The starting design is a 113-residue nanobody against an orphan protein from Shewanella. It sits with CDR2 and CDR3 against a helical stretch of the target, while all three CDRs reach neighbouring loops.

Target sequence: MNEQQMQLTLLARLEPGCLGPDGLSHIAAFCALAQRSVQALAPGVCQWRLEPRLDKTLPELEFSIANRQLSREQADRYLELFDLEIDSLEERFHTKIAQLINQFLARQG

Starting nanobody: DVQLQASGGGSVQAGGSLRLSCVASQNLSNVLGYGWYRQVPGSQRERVALIVNGRIISAGSVEGRFTISRDNAKNSIYLQMNNLKPEDSAVYYCRALDFDDYWGQGTQVTVSS

This is the structural model for those sequences.
């Protein structure tokens, strides 16, 4: 496998409601923009995928390597190899997403 | 269930060399990461050398002196340790990560002045 296939993929699903009452019409574009911004989190180790959470039965965060799904504990063990922790990484992710949401809401006036 | 058996430890004078071996009970060709850690009593285990995603990650203190390698045909991981120093004395553990986390029982390395 090449190096990119062995990266930890984090698939995050964002609730449209985080963008306000009209969020459904904006959430796809927001996810595309936010996905580019969060790639700086653990570069070379993690690959971030963001999509709207349109099916409430799907989890907000999924982990995989080479298209095989991992539990949160398995993802954390992989991250430890790079001196990273899943709880810290997720906190940084949520902080960045909250910042981008606030910027989006400020522009909607 | 993967079992790892580490060997090759022993006593050596400073400047000497040792080669550690770790034999897995199963094929390691699809593991996510593998390598060696060490531990001095009273301290946490520390990373010595790992291969993860085709990249080698080594502790700065062993750079240039320790070489990690793998022989897939023998299901084995090796650590060649050269120019050993007394501060390298520790129990050395091999590790393999394949969705589940596997550790060997450890092998003692003692380096005397």
């Amino acid at each position: 496998m090449n190096e990119q296939q062995m990266q930890l993929t984090l698939l995050a699903r964002l609730e449209p409601g985080c963008l306000g009452p009209d969020g459904l019409s904006h959430i796809a574009a927001f996810c595309a923009l936010a996905q580019r911004s969060v790639q700086a989190l653990a570069p070379g180790v993690c690959q971030w995928r963001l999509e709207p959470r349109l099916d409430k039965t799907l989890p907000e965060l999924e982990f995989s390597i080479a298209n095989r799904q991992l539990s949160r504990e398995q993802a954390d063990r992989y991250l430890e190899l790079f001196d990273l922790e899943i709880d810290s990484l997720e906190e940084r992710f949520h902080t960045k997403i909250a910042q981008l949401i606030n910027q989006f809401l400020a522009r909607q006036g | 269930d993967v079992q790892l058996q580490a060997s090759g430890g022993g006593s050596v004078q400073a400047g000497g060399s040792l080669r550690l071996s770790c034999v897995a009970s199963q094929n390691l060709s699809n593991v996510l990461g593998y390598g060696w850690y060490r531990q001095v009593p009273g301290s946490q285990r520390e990373r010595v050398a790992l291969i993860v995603n085709g990249r080698i990650i080594s502790a700065g203190s062993v750079e240039g002196r320790f070489t990690i390698s793998r022989d897939n045909a023998k299901n084995s991981i090796y650590l060649q340790m050269n120019n050993l120093k007394p501060e390298d004395s520790a129990v050395y553990y091999c590790r393999a990560l394949d969705f589940d986390d596997y550790w060997g029982q450890g092998t003692q390395v003692t380096v005397s002045s």

The structures and binding effects below are all computed, and experiments could show something different. Residues are numbered sequentially along each chain, not by an antibody scheme.

Binder L32, L50, V52, I57 and L97 cover a hydrophobic patch formed by target I65, Y78, L81 and F82. Around it, binder R47, R55 and R95 form salt bridges with target D83, E3 and E80, respectively. Binder N53 hydrogen-bonds to target Y78 and the M6 backbone. Binder F99 lies against target R68 and L70, with its backbone hydrogen-bonded to Q74 and R77.

The predicted affinity conferred by V31F/L97K trails that of the starting design, which serves as the parent sequence. Binder V31 has no steady contact, whereas L97 rests on target R77, Y78 and L81. The variant cannot be placed reliably on the target. A charge on the hydrophobic patch is a plausible cause, though the two changes are not separated.

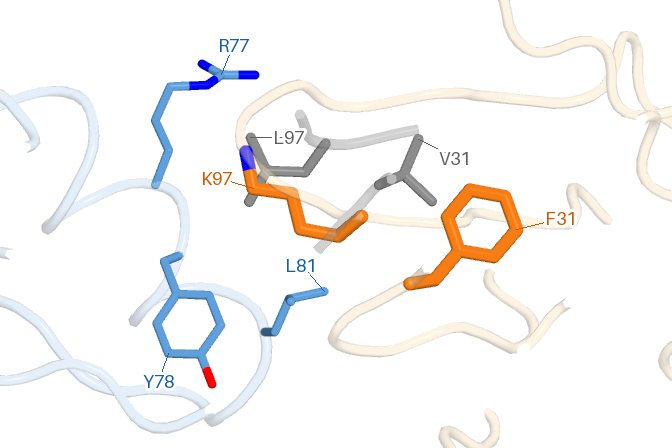
V31F/L97K near target R77, Y78 and L81, with old side chains in gray, new ones in orange and target residues in blue. These views use one predicted model apiece and draw its polar contacts as dashes; only those that persist from model to model count as bonds in the text.

Applied to the parent sequence, G33A/N53Y is predicted to be roughly binding-neutral. Binder position 33 only grazes target L81, before and after. The tyrosine gives up the hydrogen bonds of N53 but packs against target M6, I65 and A66. Elsewhere, the binder N30 backbone gains a hydrogen bond to target R68, while binder R55 and L97 lose target E3 and Y78, respectively. Gains and losses may cancel, and the parent sequence is kept.

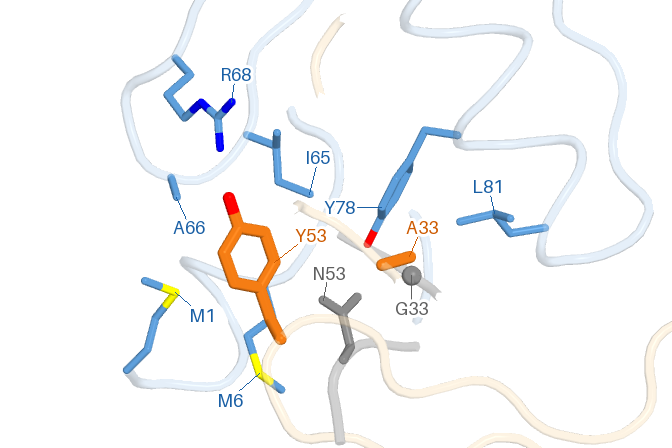
G33A/N53Y with target M6, I65, A66, Y78 and L81.

Modelled binding to the target under R55P/R95I is impaired. These binder arginines pair with target E3 and E80 in the parent, and no dependable complex emerges without them. Losing the salt bridges could explain this, and proline may also strain CDR2.

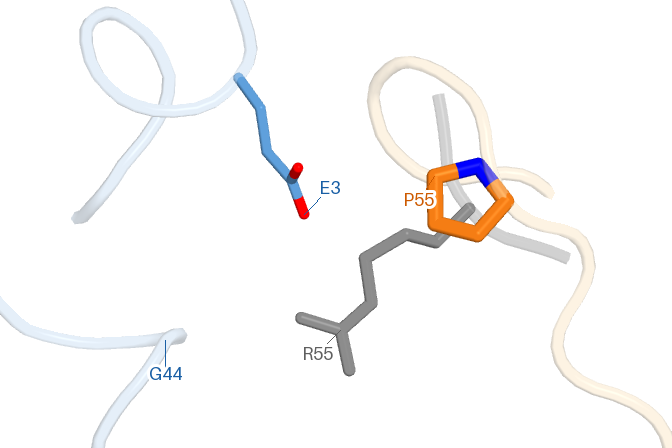
R55P laid onto the parent's pose, beside target E3 and G44.

In the V52F variant, predicted recognition of the target is poorer. The binder's valine nestles among target Y78, L81 and F82. The variant's placement is uncertain, but this lone change suggests there is too little room for a ring.

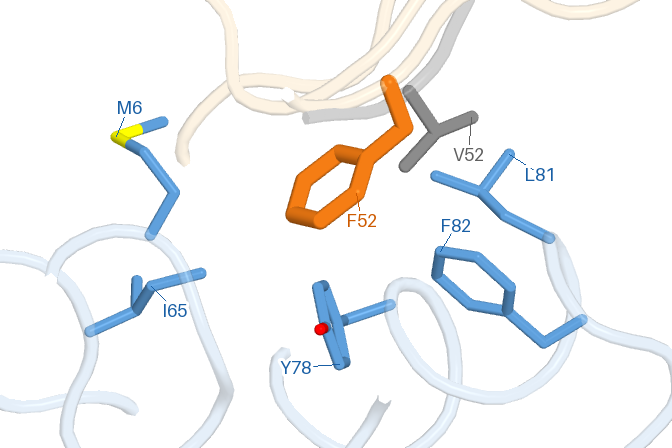
V52F among target M6, I65, Y78, L81 and F82.

The computed affinity conferred by G33Y falls below that of the parent sequence. Binder G33 only brushes target L81, and the tyrosine design has no well-defined binding mode. Since alanine is tolerated alongside N53Y, the space here may admit only a small side chain.

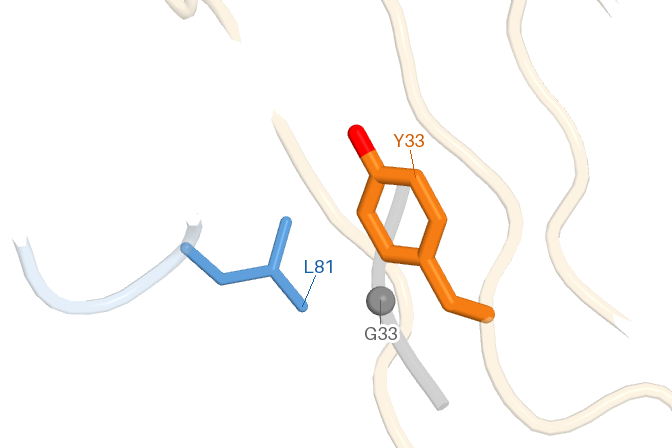
G33Y beside target L81.

Applied to the parent sequence, N53L/L97F is expected to disfavor binding. Leucine cannot make the side-chain hydrogen bonds that binder N53 offers target M6 and Y78, and phenylalanine adds bulk where L97 meets the target helix. The new contacts are unresolved. The N53Y design loses those same bonds at no net cost, which casts some suspicion on L97F.

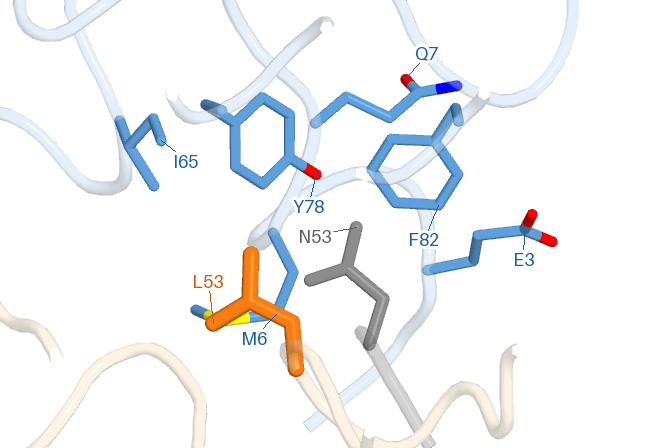
N53L with target M6, Q7, Y78 and F82.

Predicted binding under L97F/F99W is impaired. Both changes enlarge CDR3 side chains that already touch the target, L97 at R77, Y78 and L81, and F99 at R68 and L70. Crowding is a reasonable guess, although there is no trustworthy structure to confirm it.

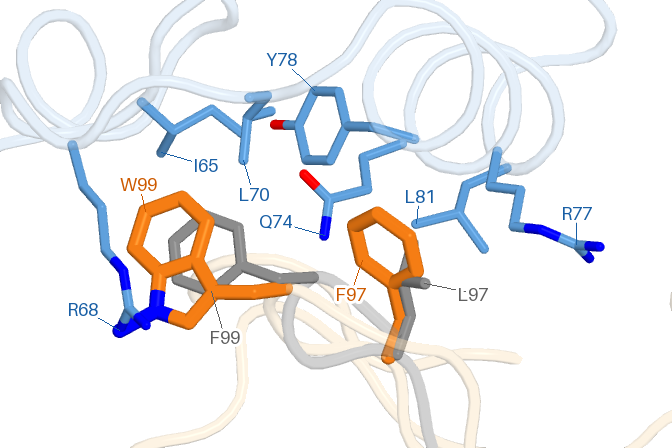
L97F/F99W against target R68, L70, R77, Y78 and L81.

In the L50M/V52I variant, modelled recognition is poorer. Binder L50 and V52 both touch target L81, and V52 also reaches Y78 and F82. Even these conservative changes leave the nanobody without a settled position. The extra carbon of isoleucine may be too much, or methionine may fit less well than leucine.

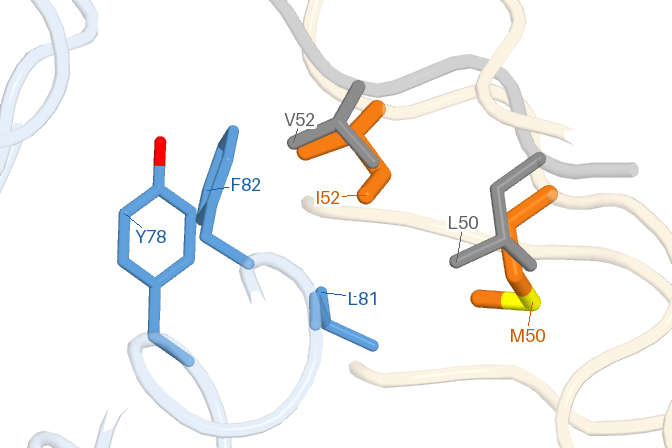
L50M/V52I beside target Y78, L81 and F82.

The predicted affinity conferred by V52Y trails that of the parent sequence. No reliable contacts replace those of the valine with target Y78, L81 and F82. Every design that enlarges binder position 52 has so far fared worse, which points to a size limit.

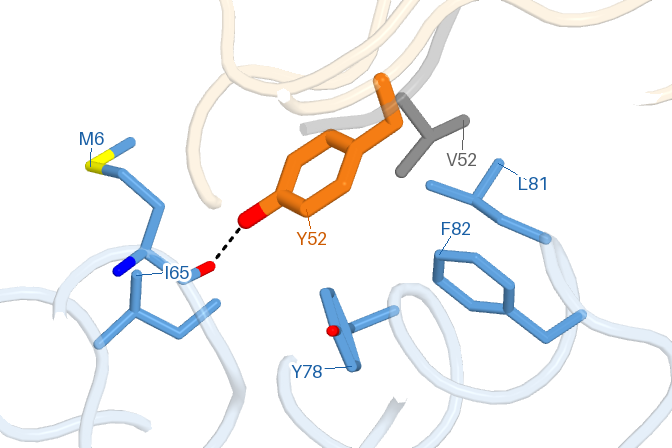
V52Y among target M6, I65, Y78, L81 and F82.

Applied to the parent sequence, R95S/D101S disfavors computed binding. Binder R95 pairs with target E80, and binder D101 lies against target R77. Short, neutral serines probably cannot serve either charged partner, though the variant's own arrangement is uncertain.

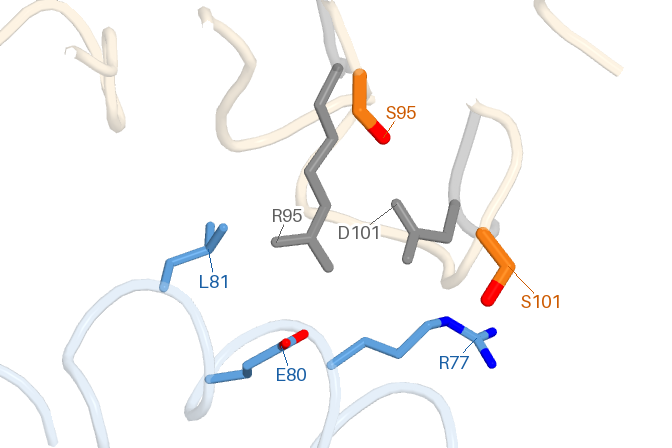
R95S/D101S laid onto the parent's pose, near target R77, E80 and L81.

Binding under L32I/L97R is predicted to be impaired. Binder L32 touches target I65 and Y78, and L97 also leans on that tyrosine. No convincing complex forms. As with lysine, a charge at position 97 may suit the patch poorly, but the altered branching at 32 could contribute. The parent sequence is still the starting design.

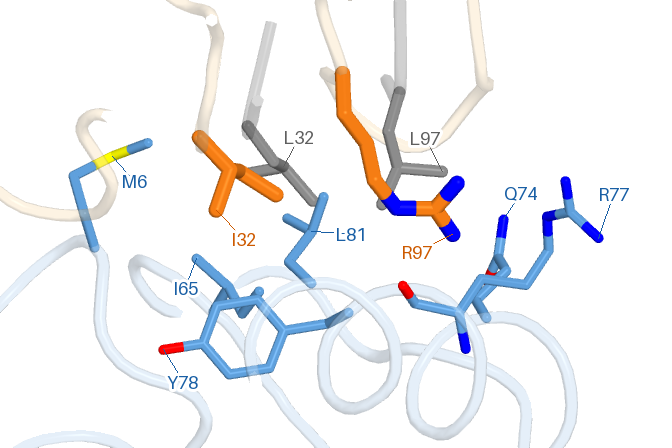
L32I/L97R with target I65, R77, Y78 and L81.

In the L32F/F99G variant, predicted recognition of the target is better. Binder F32 spreads across target M6, I65, R68 and L70, taking over the surface that F99 covered, while G99 keeps the backbone hydrogen bonds to target Q74 and R77. Binder D98 and D100 gain hydrogen bonds to target R68 and Q74, respectively, and binder V52 loses touch with target Y78. Removing one ring may make room for the other, but neither change is tested alone. This design becomes the parent sequence.

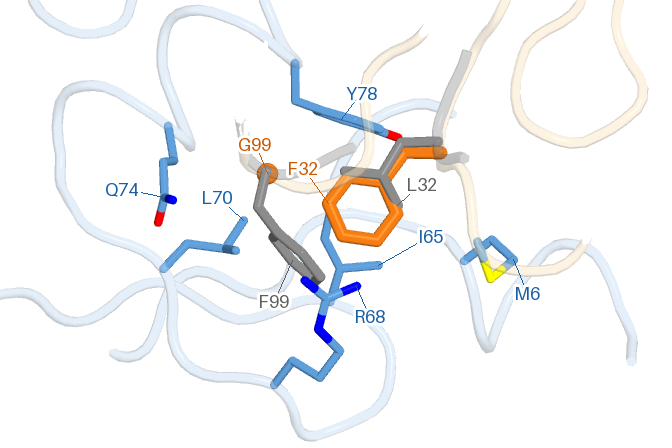
L32F/F99G with target M6, I65, R68, L70, Q74 and Y78.

The modelled affinity conferred by G99K exceeds that of the new parent sequence. The lysine lies along target R68 and Q74, hydrogen-bonds to the Q69 backbone and keeps its own backbone bond to Q74. Binder F32 adds target Y78, and binder N53 switches a hydrogen bond from that tyrosine to the target G44 backbone. Binder D98 trades its backbone bond to target R68 for a salt bridge, while binder D100 releases target Q74. A long, flexible side chain seems to use space that glycine leaves empty. G99K is carried forward.

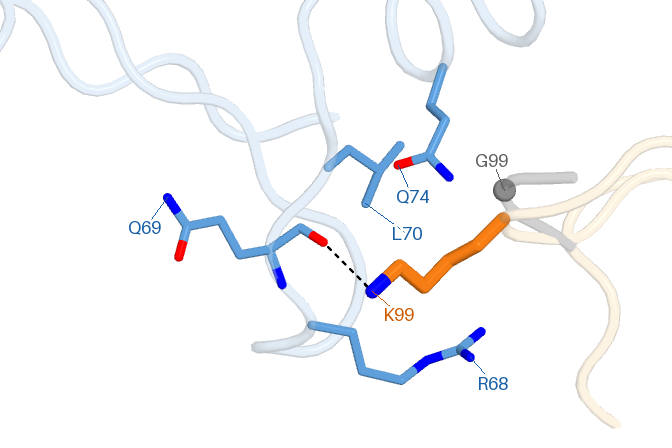
G99K beside target R68, Q69, L70 and Q74.

Applied to that parent, F32W/D98A is predicted to disfavor binding. Tryptophan keeps target I65, L70 and Y78 and adds Q74, but gives up M6 and R68. Alanine loses the salt bridge to target R68, and binder N53 loses its bond to target G44. The weakened hold on R68, to which both changes contribute, may be the cost. Neither is kept.

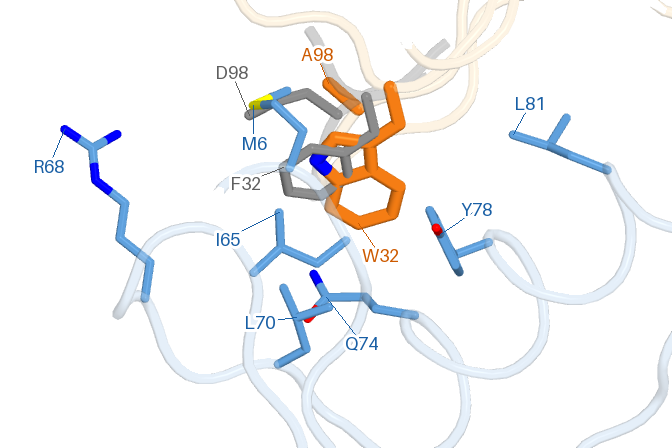
F32W/D98A with target M6, I65, R68, L70, Q74 and Y78.

Computed binding under V52A/K99E is improved. Binder E99 forms a salt bridge with target R68 in place of the one from binder D98, touches target L70, and makes backbone hydrogen bonds to both Q74 and R77. The binder N30 backbone also bonds to target R68. Binder A52 touches only target F82, whereas valine in this parent also reaches Y78 and L81. The charge match is an attractive explanation, but alanine may also ease a tight spot. Both changes enter the parent sequence.

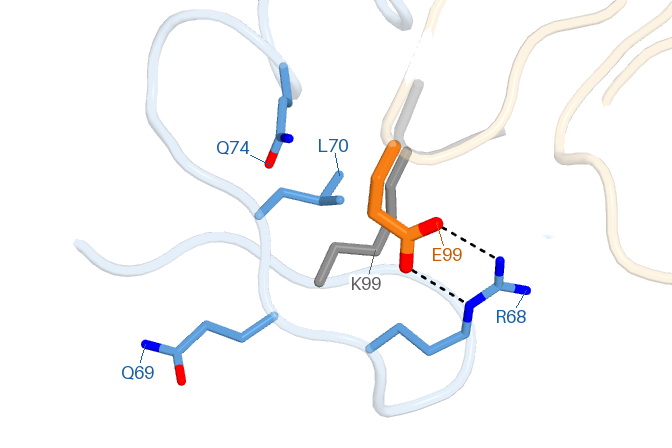
K99E beside target R68, Q69, L70 and Q74.

In the I51N/R55I variant, predicted recognition is poorer. Binder I51 rests on target E3 in the parent, and asparagine makes no lasting contact. Binder R55 by now only skims target P43, G44, V45 and F82, while isoleucine packs against F82. Binder A52 gains target L81, but binder N53 loses target G44 and F82. The losses along CDR2 appear to outweigh the new packing, and the parent sequence stands.

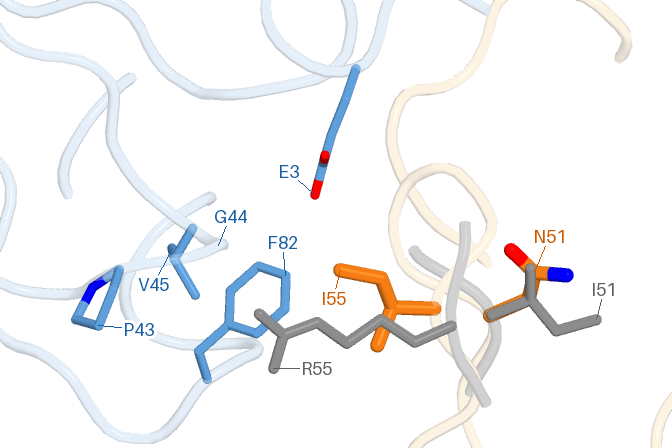
I51N/R55I near target E3, P43, G44, V45 and F82.

The best design overall carries L32F/V52A/F99E. It is predicted to bind far better than the starting design, and its interface is modelled with confidence.

Final nanobody: DVQLQASGGGSVQAGGSLRLSCVASQNLSNVFGYGWYRQVPGSQRERVALIANGRIISAGSVEGRFTISRDNAKNSIYLQMNNLKPEDSAVYYCRALDEDDYWGQGTQVTVSS

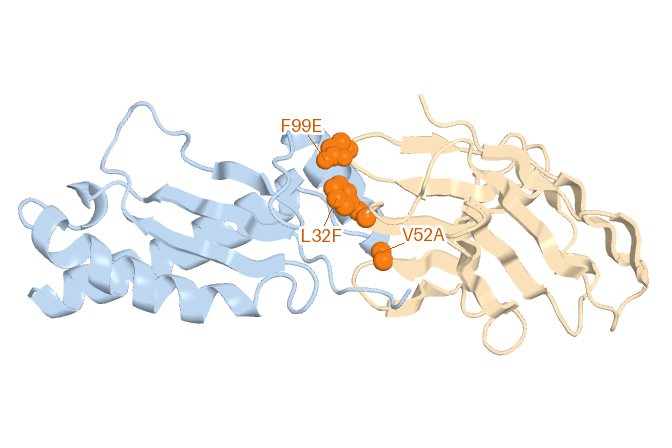
The final complex, with the target in pale blue, the binder in pale orange and the side chains of L32F/V52A/F99E as orange spheres.

The predictions favor a binder that covers target Y78, L81 and F82 with modest aliphatic side chains, here L50, A52, I57 and L97. Next to these, they favor phenylalanine at binder position 32, spanning target M6, I65, R68, L70 and Y78. It pairs best with glutamate at binder position 99, whose side chain meets target R68 while its backbone holds Q74 and R77.

Polar contacts complete the favored interface. Binder N53 hydrogen-bonds to the target backbone at M6, Q7 and G44, and binder R47, R70 and R95 pair with target D83, E3 and E80, respectively. Binder Y34 and I51 also meet target E3, and binder D101 rests on target R77.

The clearest things to avoid are aromatic rings at binder position 52 and tyrosine at 33, each predicted to weaken binding on its own. With less certainty, because they come only from paired changes, the predictions also argue against positive charge or a ring at 97, tryptophan at 32, and giving up I51 or R95.